Interviewer: The target is a helix-turn-helix transcriptional regulator from Bacillales, possibly just one domain, and the site is a mostly helical patch with adjoining loops.

Target sequence: MDNKKPFYKLKGYLAENGIKQRDLAKQIGMSEVSLSQKINRAGSTFTIDEVKKICEVLGISADDFFLTQSFQKWEKKVV

Starting antibody Fv: VH: QITLKESGPTLVKPTQTLTLTCTFSGFSLNKPLLFVSWIRQPPGKALEWLASIFLRDLKRYNPSLKSRLTVTKDTSKNQVVLTMTNMDPVDTATYYCARNISFYFDYWGQGTLVTVSS VL: DIQMTQSPSSLSTSVGDRVTITCRASQDIRDELAWYQQKPGKAPKLLIYDADTLESGVASRFSGSGSGTDFTFTISSLQPEDVATYFCQQHARLPATFGQGTKLEIK

How do they meet?

Designer: Numbering sequentially along each chain, VH covers a hydrophobic area around target Ile19, Val57 and Leu58 and hydrogen-bonds to target Gln27. Acidic VL residues pair with target Arg22 and Lys26. All structures and binding effects here, however plausible, are computed rather than measured.

Interviewer: What about VH F54N+L58V?

Designer: VH Phe54 rests on target Val57, and VH Leu58 on target Glu56 and Val57. The variant comes out ahead in the prediction and becomes the incumbent, the design that further substitutions build on. VH Val58 keeps both contacts, while Asn54 only grazes target Val57. The contacts don't explain the gain.

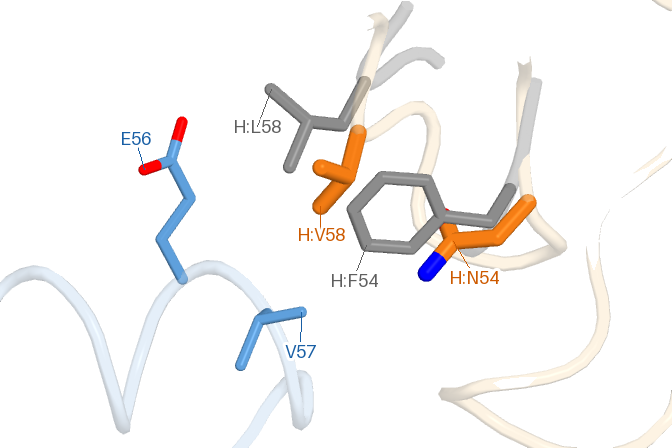
VH F54N+L58V near target Glu56 and Val57, with old side chains gray, new ones orange and target residues blue. Only one of the repeated predictions is pictured each time, with dashes for its possible hydrogen bonds; the text follows the consensus of the predictions, so the two can differ.

Interviewer: And VH R56W?

Designer: The arginine lies against target Gly59. This substitution is expected to help, and it is kept. Tryptophan covers target Leu58 and Gly59 and hydrogen-bonds to that leucine's backbone. A broad ring probably suits the backbone that glycine leaves exposed.

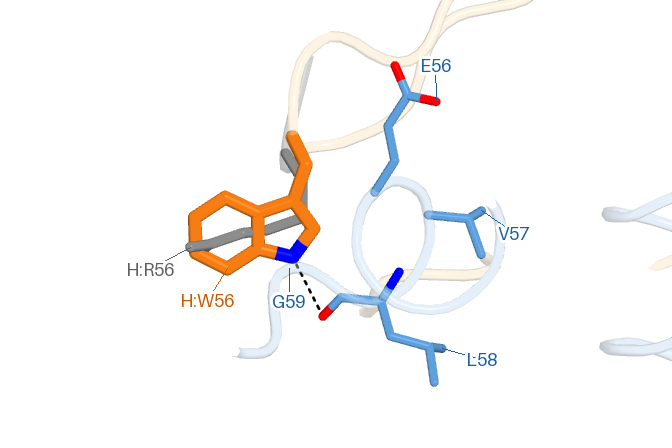
VH R56W beside target Glu56, Val57, Leu58 and Gly59.

Interviewer: How does VH F35G+N54Y with VL R93K fare?

Designer: In the incumbent, VH Phe35 touches target Gln27, VH Asn54 hydrogen-bonds to target Val57's backbone, and VL Arg93 has no lasting contact. It's a predicted gain, so all three carry forward. VH Tyr54 lies against target Gln27 and hydrogen-bonds to it, while VH Gly35 and VL Lys93 make no consistent contact. Tyrosine may take over from the lost phenylalanine, but the credit can't be divided.

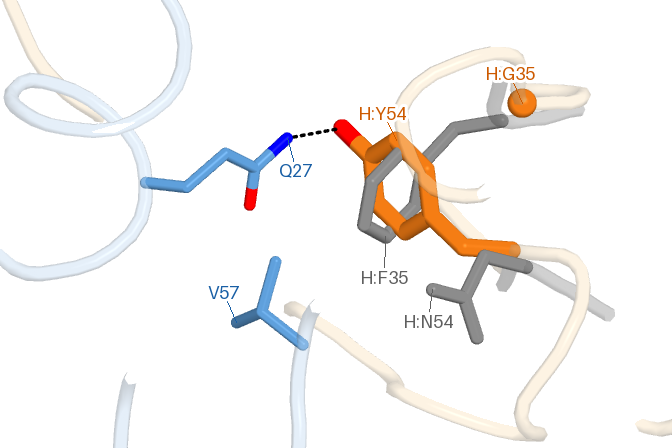
VH F35G+N54Y with target Gln27 and Val57.

Interviewer: What happens with VH L33P+Y54R+F103Y?

Designer: All three old residues meet target Gln27. VH Leu33 also touches target Ile19 and Asp23, and VH Phe103 touches target Lys26. The predicted loss is large, and the incumbent stays. No reliable binding arrangement emerges, so loop distortion by proline is only a guess.

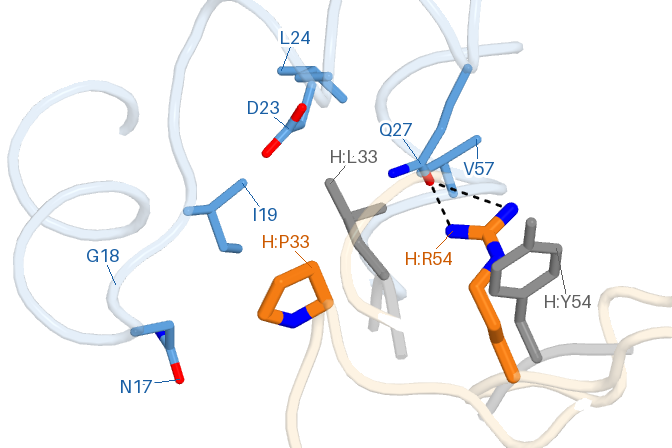
VH L33P+Y54R near target Ile19, Asp23, Gln27 and Val57.

Interviewer: And VH W56R alone?

Designer: Tryptophan holds target Leu58 and Gly59. Reverting is expected to hurt, so tryptophan remains. Arginine reaches both residues but lacks the backbone hydrogen bond, and its flexible chain may cover the surface less well than a ring.

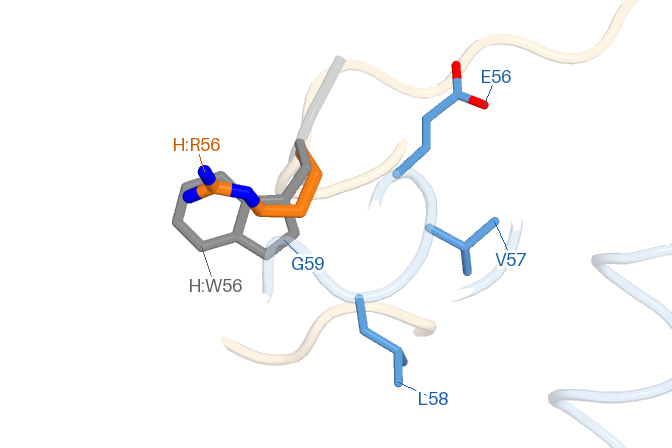
VH W56R beside target Glu56 through Gly59.

Interviewer: What about VH W56S with VL D31Q+H91Y?

Designer: Besides tryptophan's contacts, this involves VL Asp31's salt bridge to target Arg22 and a hydrogen bond from VL His91's backbone to target Lys26. The variant comes out far behind in the prediction. VH Ser56 bonds to the backbone of target Glu56 and Val57 but loses the ring's packing. VL Gln31 loses the bridge, while Tyr91 keeps the backbone bond. Lost packing plausibly contributes, though the effects aren't separated.

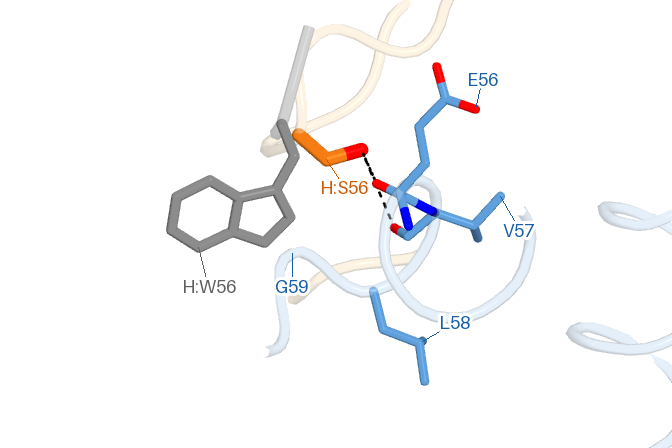
VH W56S alongside target Glu56 through Gly59.

Interviewer: How about VH Y54R+S102Y with VL R30M?

Designer: VH Tyr54 bonds to target Gln27, and VH Ser102 to target Asp23 and Lys26. VL Arg30 pairs with target Glu32 but sits near the like-charged target Arg22. Together the substitutions are expected to hurt badly, and the antibody can't be placed with confidence. Tyrosine might crowd the serine's position, but there are no dependable contacts to confirm that.

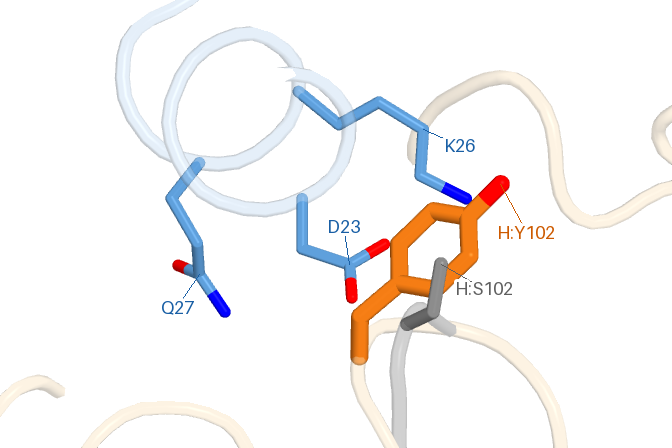
VH S102Y, overlaid on the incumbent's pose, with target Asp23, Lys26 and Gln27.

Interviewer: And VH Y54F+W56R?

Designer: The tyrosine engages target Gln27, and the tryptophan target Leu58 and Gly59. This is a predicted loss. VH Phe54 still touches target Gln27 but has no hydroxyl to bond with, and VH Arg56 reaches only target Gly59. Since W56R alone also falls behind, the hydroxyl's value remains uncertain.

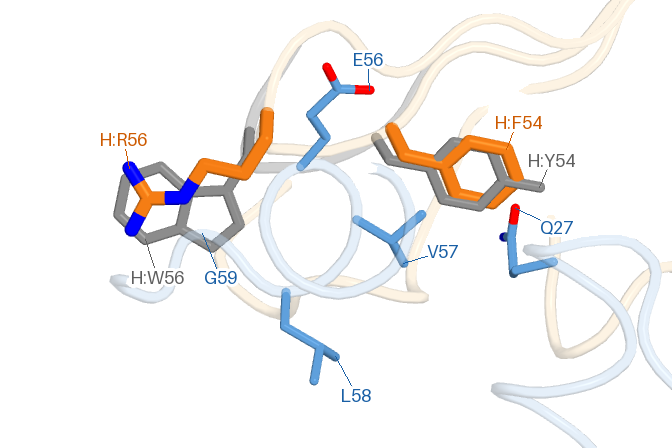
VH Y54F+W56R with target Gln27 and Glu56 through Gly59.

Interviewer: What does VH Y54N+W56R+V58L do?

Designer: It replaces those same two rings, plus VH Val58, which rests on target Val57. The prediction puts it far behind. VH Asn54 loses hold of the target, VH Arg56 bonds to target Gly59's backbone, and VH Leu58 touches target Glu56 and Val57. Those contacts apparently can't compensate for losing both aromatics.

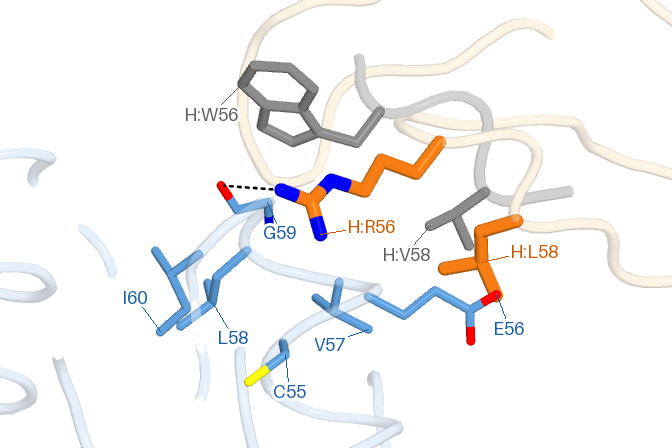
VH W56R+V58L beside target Cys55 through Ile60.

Interviewer: And VH P32V+Y54T+W56P?

Designer: VH Pro32 sits against target Ile19 and Leu58, while the rings cover target Gln27, Leu58 and Gly59. A large predicted loss follows. VH Val32 preserves proline's contacts, Thr54 disengages, and Pro56 touches tryptophan's partners without the hydrogen bond. Removing the rings is a likely cause, and the new proline may also strain the loop.

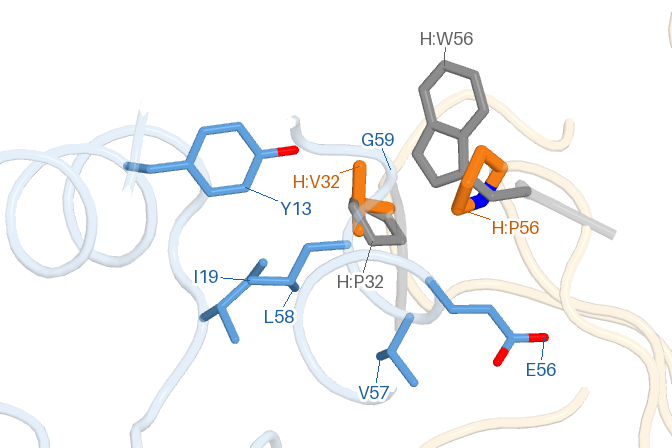
VH P32V+W56P near target Tyr13, Ile19, Leu58 and Gly59.

Interviewer: What about VH L33F+F103P?

Designer: The leucine contacts target Ile19, Asp23 and Gln27, and the phenylalanine target Lys26 and Gln27. This pair is expected to hurt greatly. No trustworthy complex is predicted, so the cause is unclear, though extra bulk at VH 33 or a kink at VH 103 could spoil the fit.

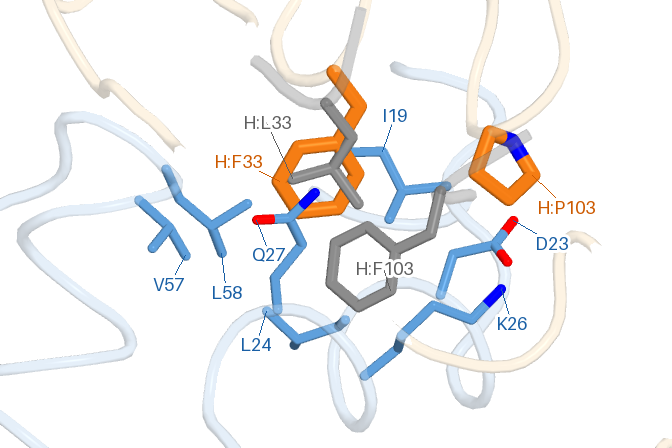
VH L33F+F103P with target Ile19, Asp23, Lys26 and Gln27.

Interviewer: How does VH Y54L with VL E32R do?

Designer: VH Tyr54 bonds to target Gln27, and VL Glu32 forms salt bridges with target Arg22 and Lys26. The variant lands far behind in the prediction, with its placement unresolved. Putting arginine beside two positive residues probably causes repulsion, although losing tyrosine may matter too.

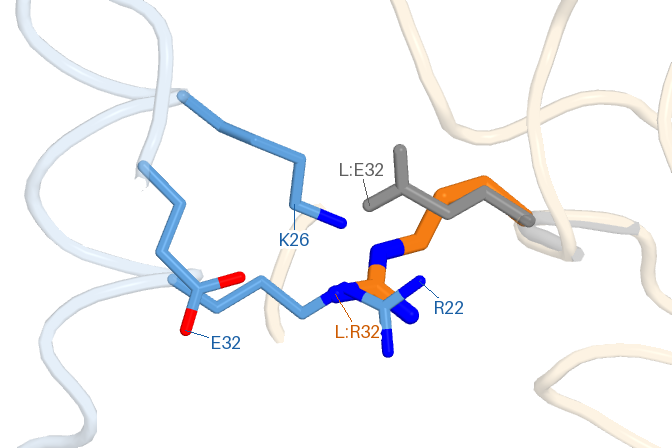
VL E32R, overlaid on the incumbent's pose, with target Arg22, Lys26 and Glu32.

Interviewer: And VH S102G?

Designer: The serine hydrogen-bonds to target Asp23 and Lys26, reaching the lysine through its backbone as well. Glycine brings a predicted loss and makes no stable contact. As this substitution stands alone, it suggests that serine's bonds matter, though glycine may also loosen the loop.

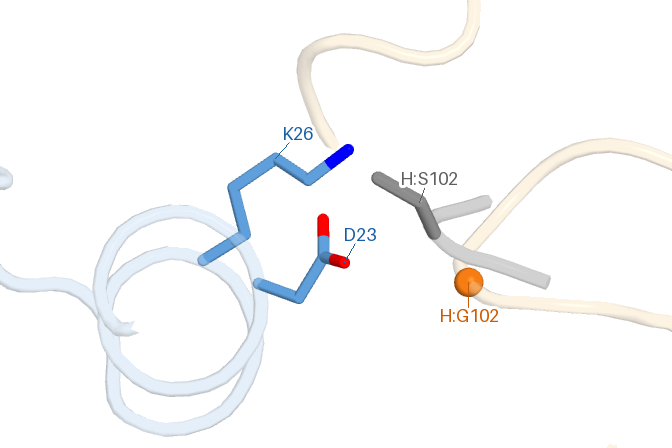
VH S102G beside target Asp23 and Lys26.

Interviewer: What about VH R60K with VL D31L?

Designer: VH Arg60 bonds to target Gln27's side chain and backbone, and VL Asp31 pairs with target Arg22. The prediction is about level, so the incumbent stays. Lysine keeps the backbone bond, while leucine makes no lasting contact. Target Arg22 gains a salt bridge with VL Asp50 and a hydrogen bond with VH Ser102, which may compensate.

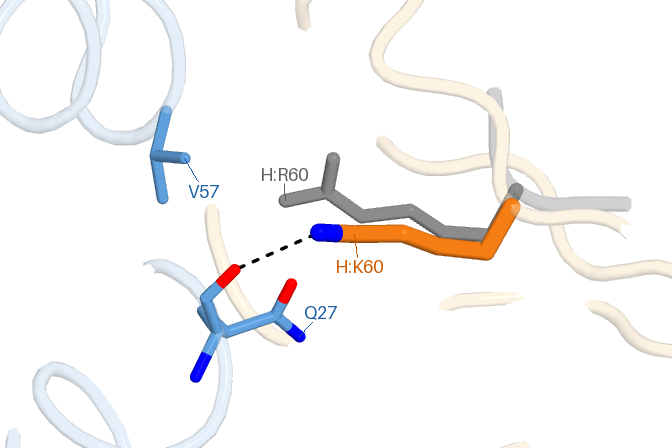
VH R60K near target Gln27 and Val57.

Interviewer: And VH W56F with VL D31Q?

Designer: Tryptophan covers target Leu58 and Gly59, and aspartate bridges to target Arg22. Predicted binding is essentially unchanged, and neither substitution is kept. Phenylalanine preserves the packing without the hydrogen bond, suggesting that the ring matters more. Glutamine drops the bridge, and VL Asp50 and VH Ser102 again pick up target Arg22.

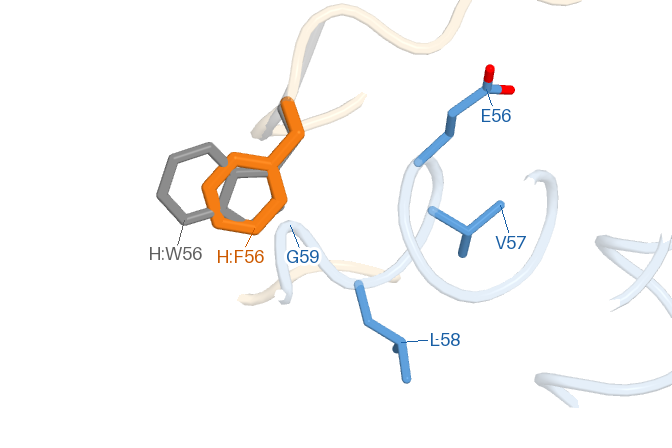
VH W56F beside target Glu56 through Gly59.

Interviewer: Which design is best overall?

Designer: The one carrying VH F35G+F54Y+R56W+L58V and VL R93K. It comes out far ahead of the start in the prediction, with a confidently modelled interface.

Its sequence: VH: QITLKESGPTLVKPTQTLTLTCTFSGFSLNKPLLGVSWIRQPPGKALEWLASIYLWDVKRYNPSLKSRLTVTKDTSKNQVVLTMTNMDPVDTATYYCARNISFYFDYWGQGTLVTVSS VL: DIQMTQSPSSLSTSVGDRVTITCRASQDIRDELAWYQQKPGKAPKLLIYDADTLESGVASRFSGSGSGTDFTFTISSLQPEDVATYFCQQHAKLPATFGQGTKLEIK

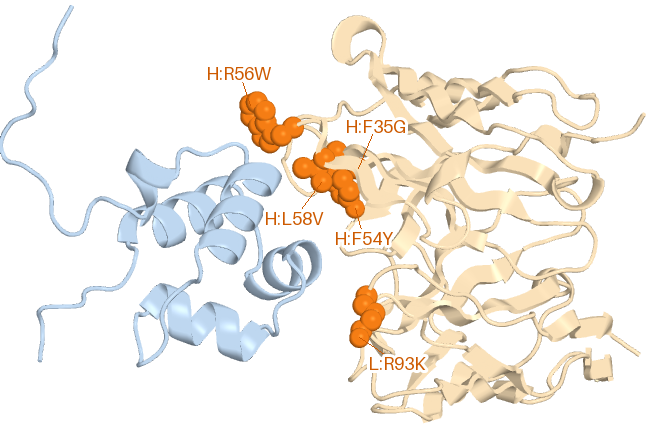
The whole complex, with the target pale blue, the binder pale orange and side chains that differ from the start as orange spheres.

Interviewer: So what does this target want from a binder?

Designer: The predictions favor an aromatic ring at VH 56 over target Leu58 and Gly59, and a small hydrogen-bonding serine at VH 102 beside target Asp23 and Lys26. Single substitutions support both.

Evidence from combined substitutions is less direct. It favors tyrosine at VH 54 against target Gln27, alongside glycine at VH 35 and valine at VH 58. It also favors keeping hydrophobic VH Leu33 and Phe103 against the target helix, and an acid at VL 32 for target Arg22 and Lys26. VL 31 appears tolerant, and lysine seems acceptable at VH 60.

The predictions argue against removing both rings at VH 54 and 56, introducing prolines into the contact loops, or placing positive charge at VH 54 or VL 32.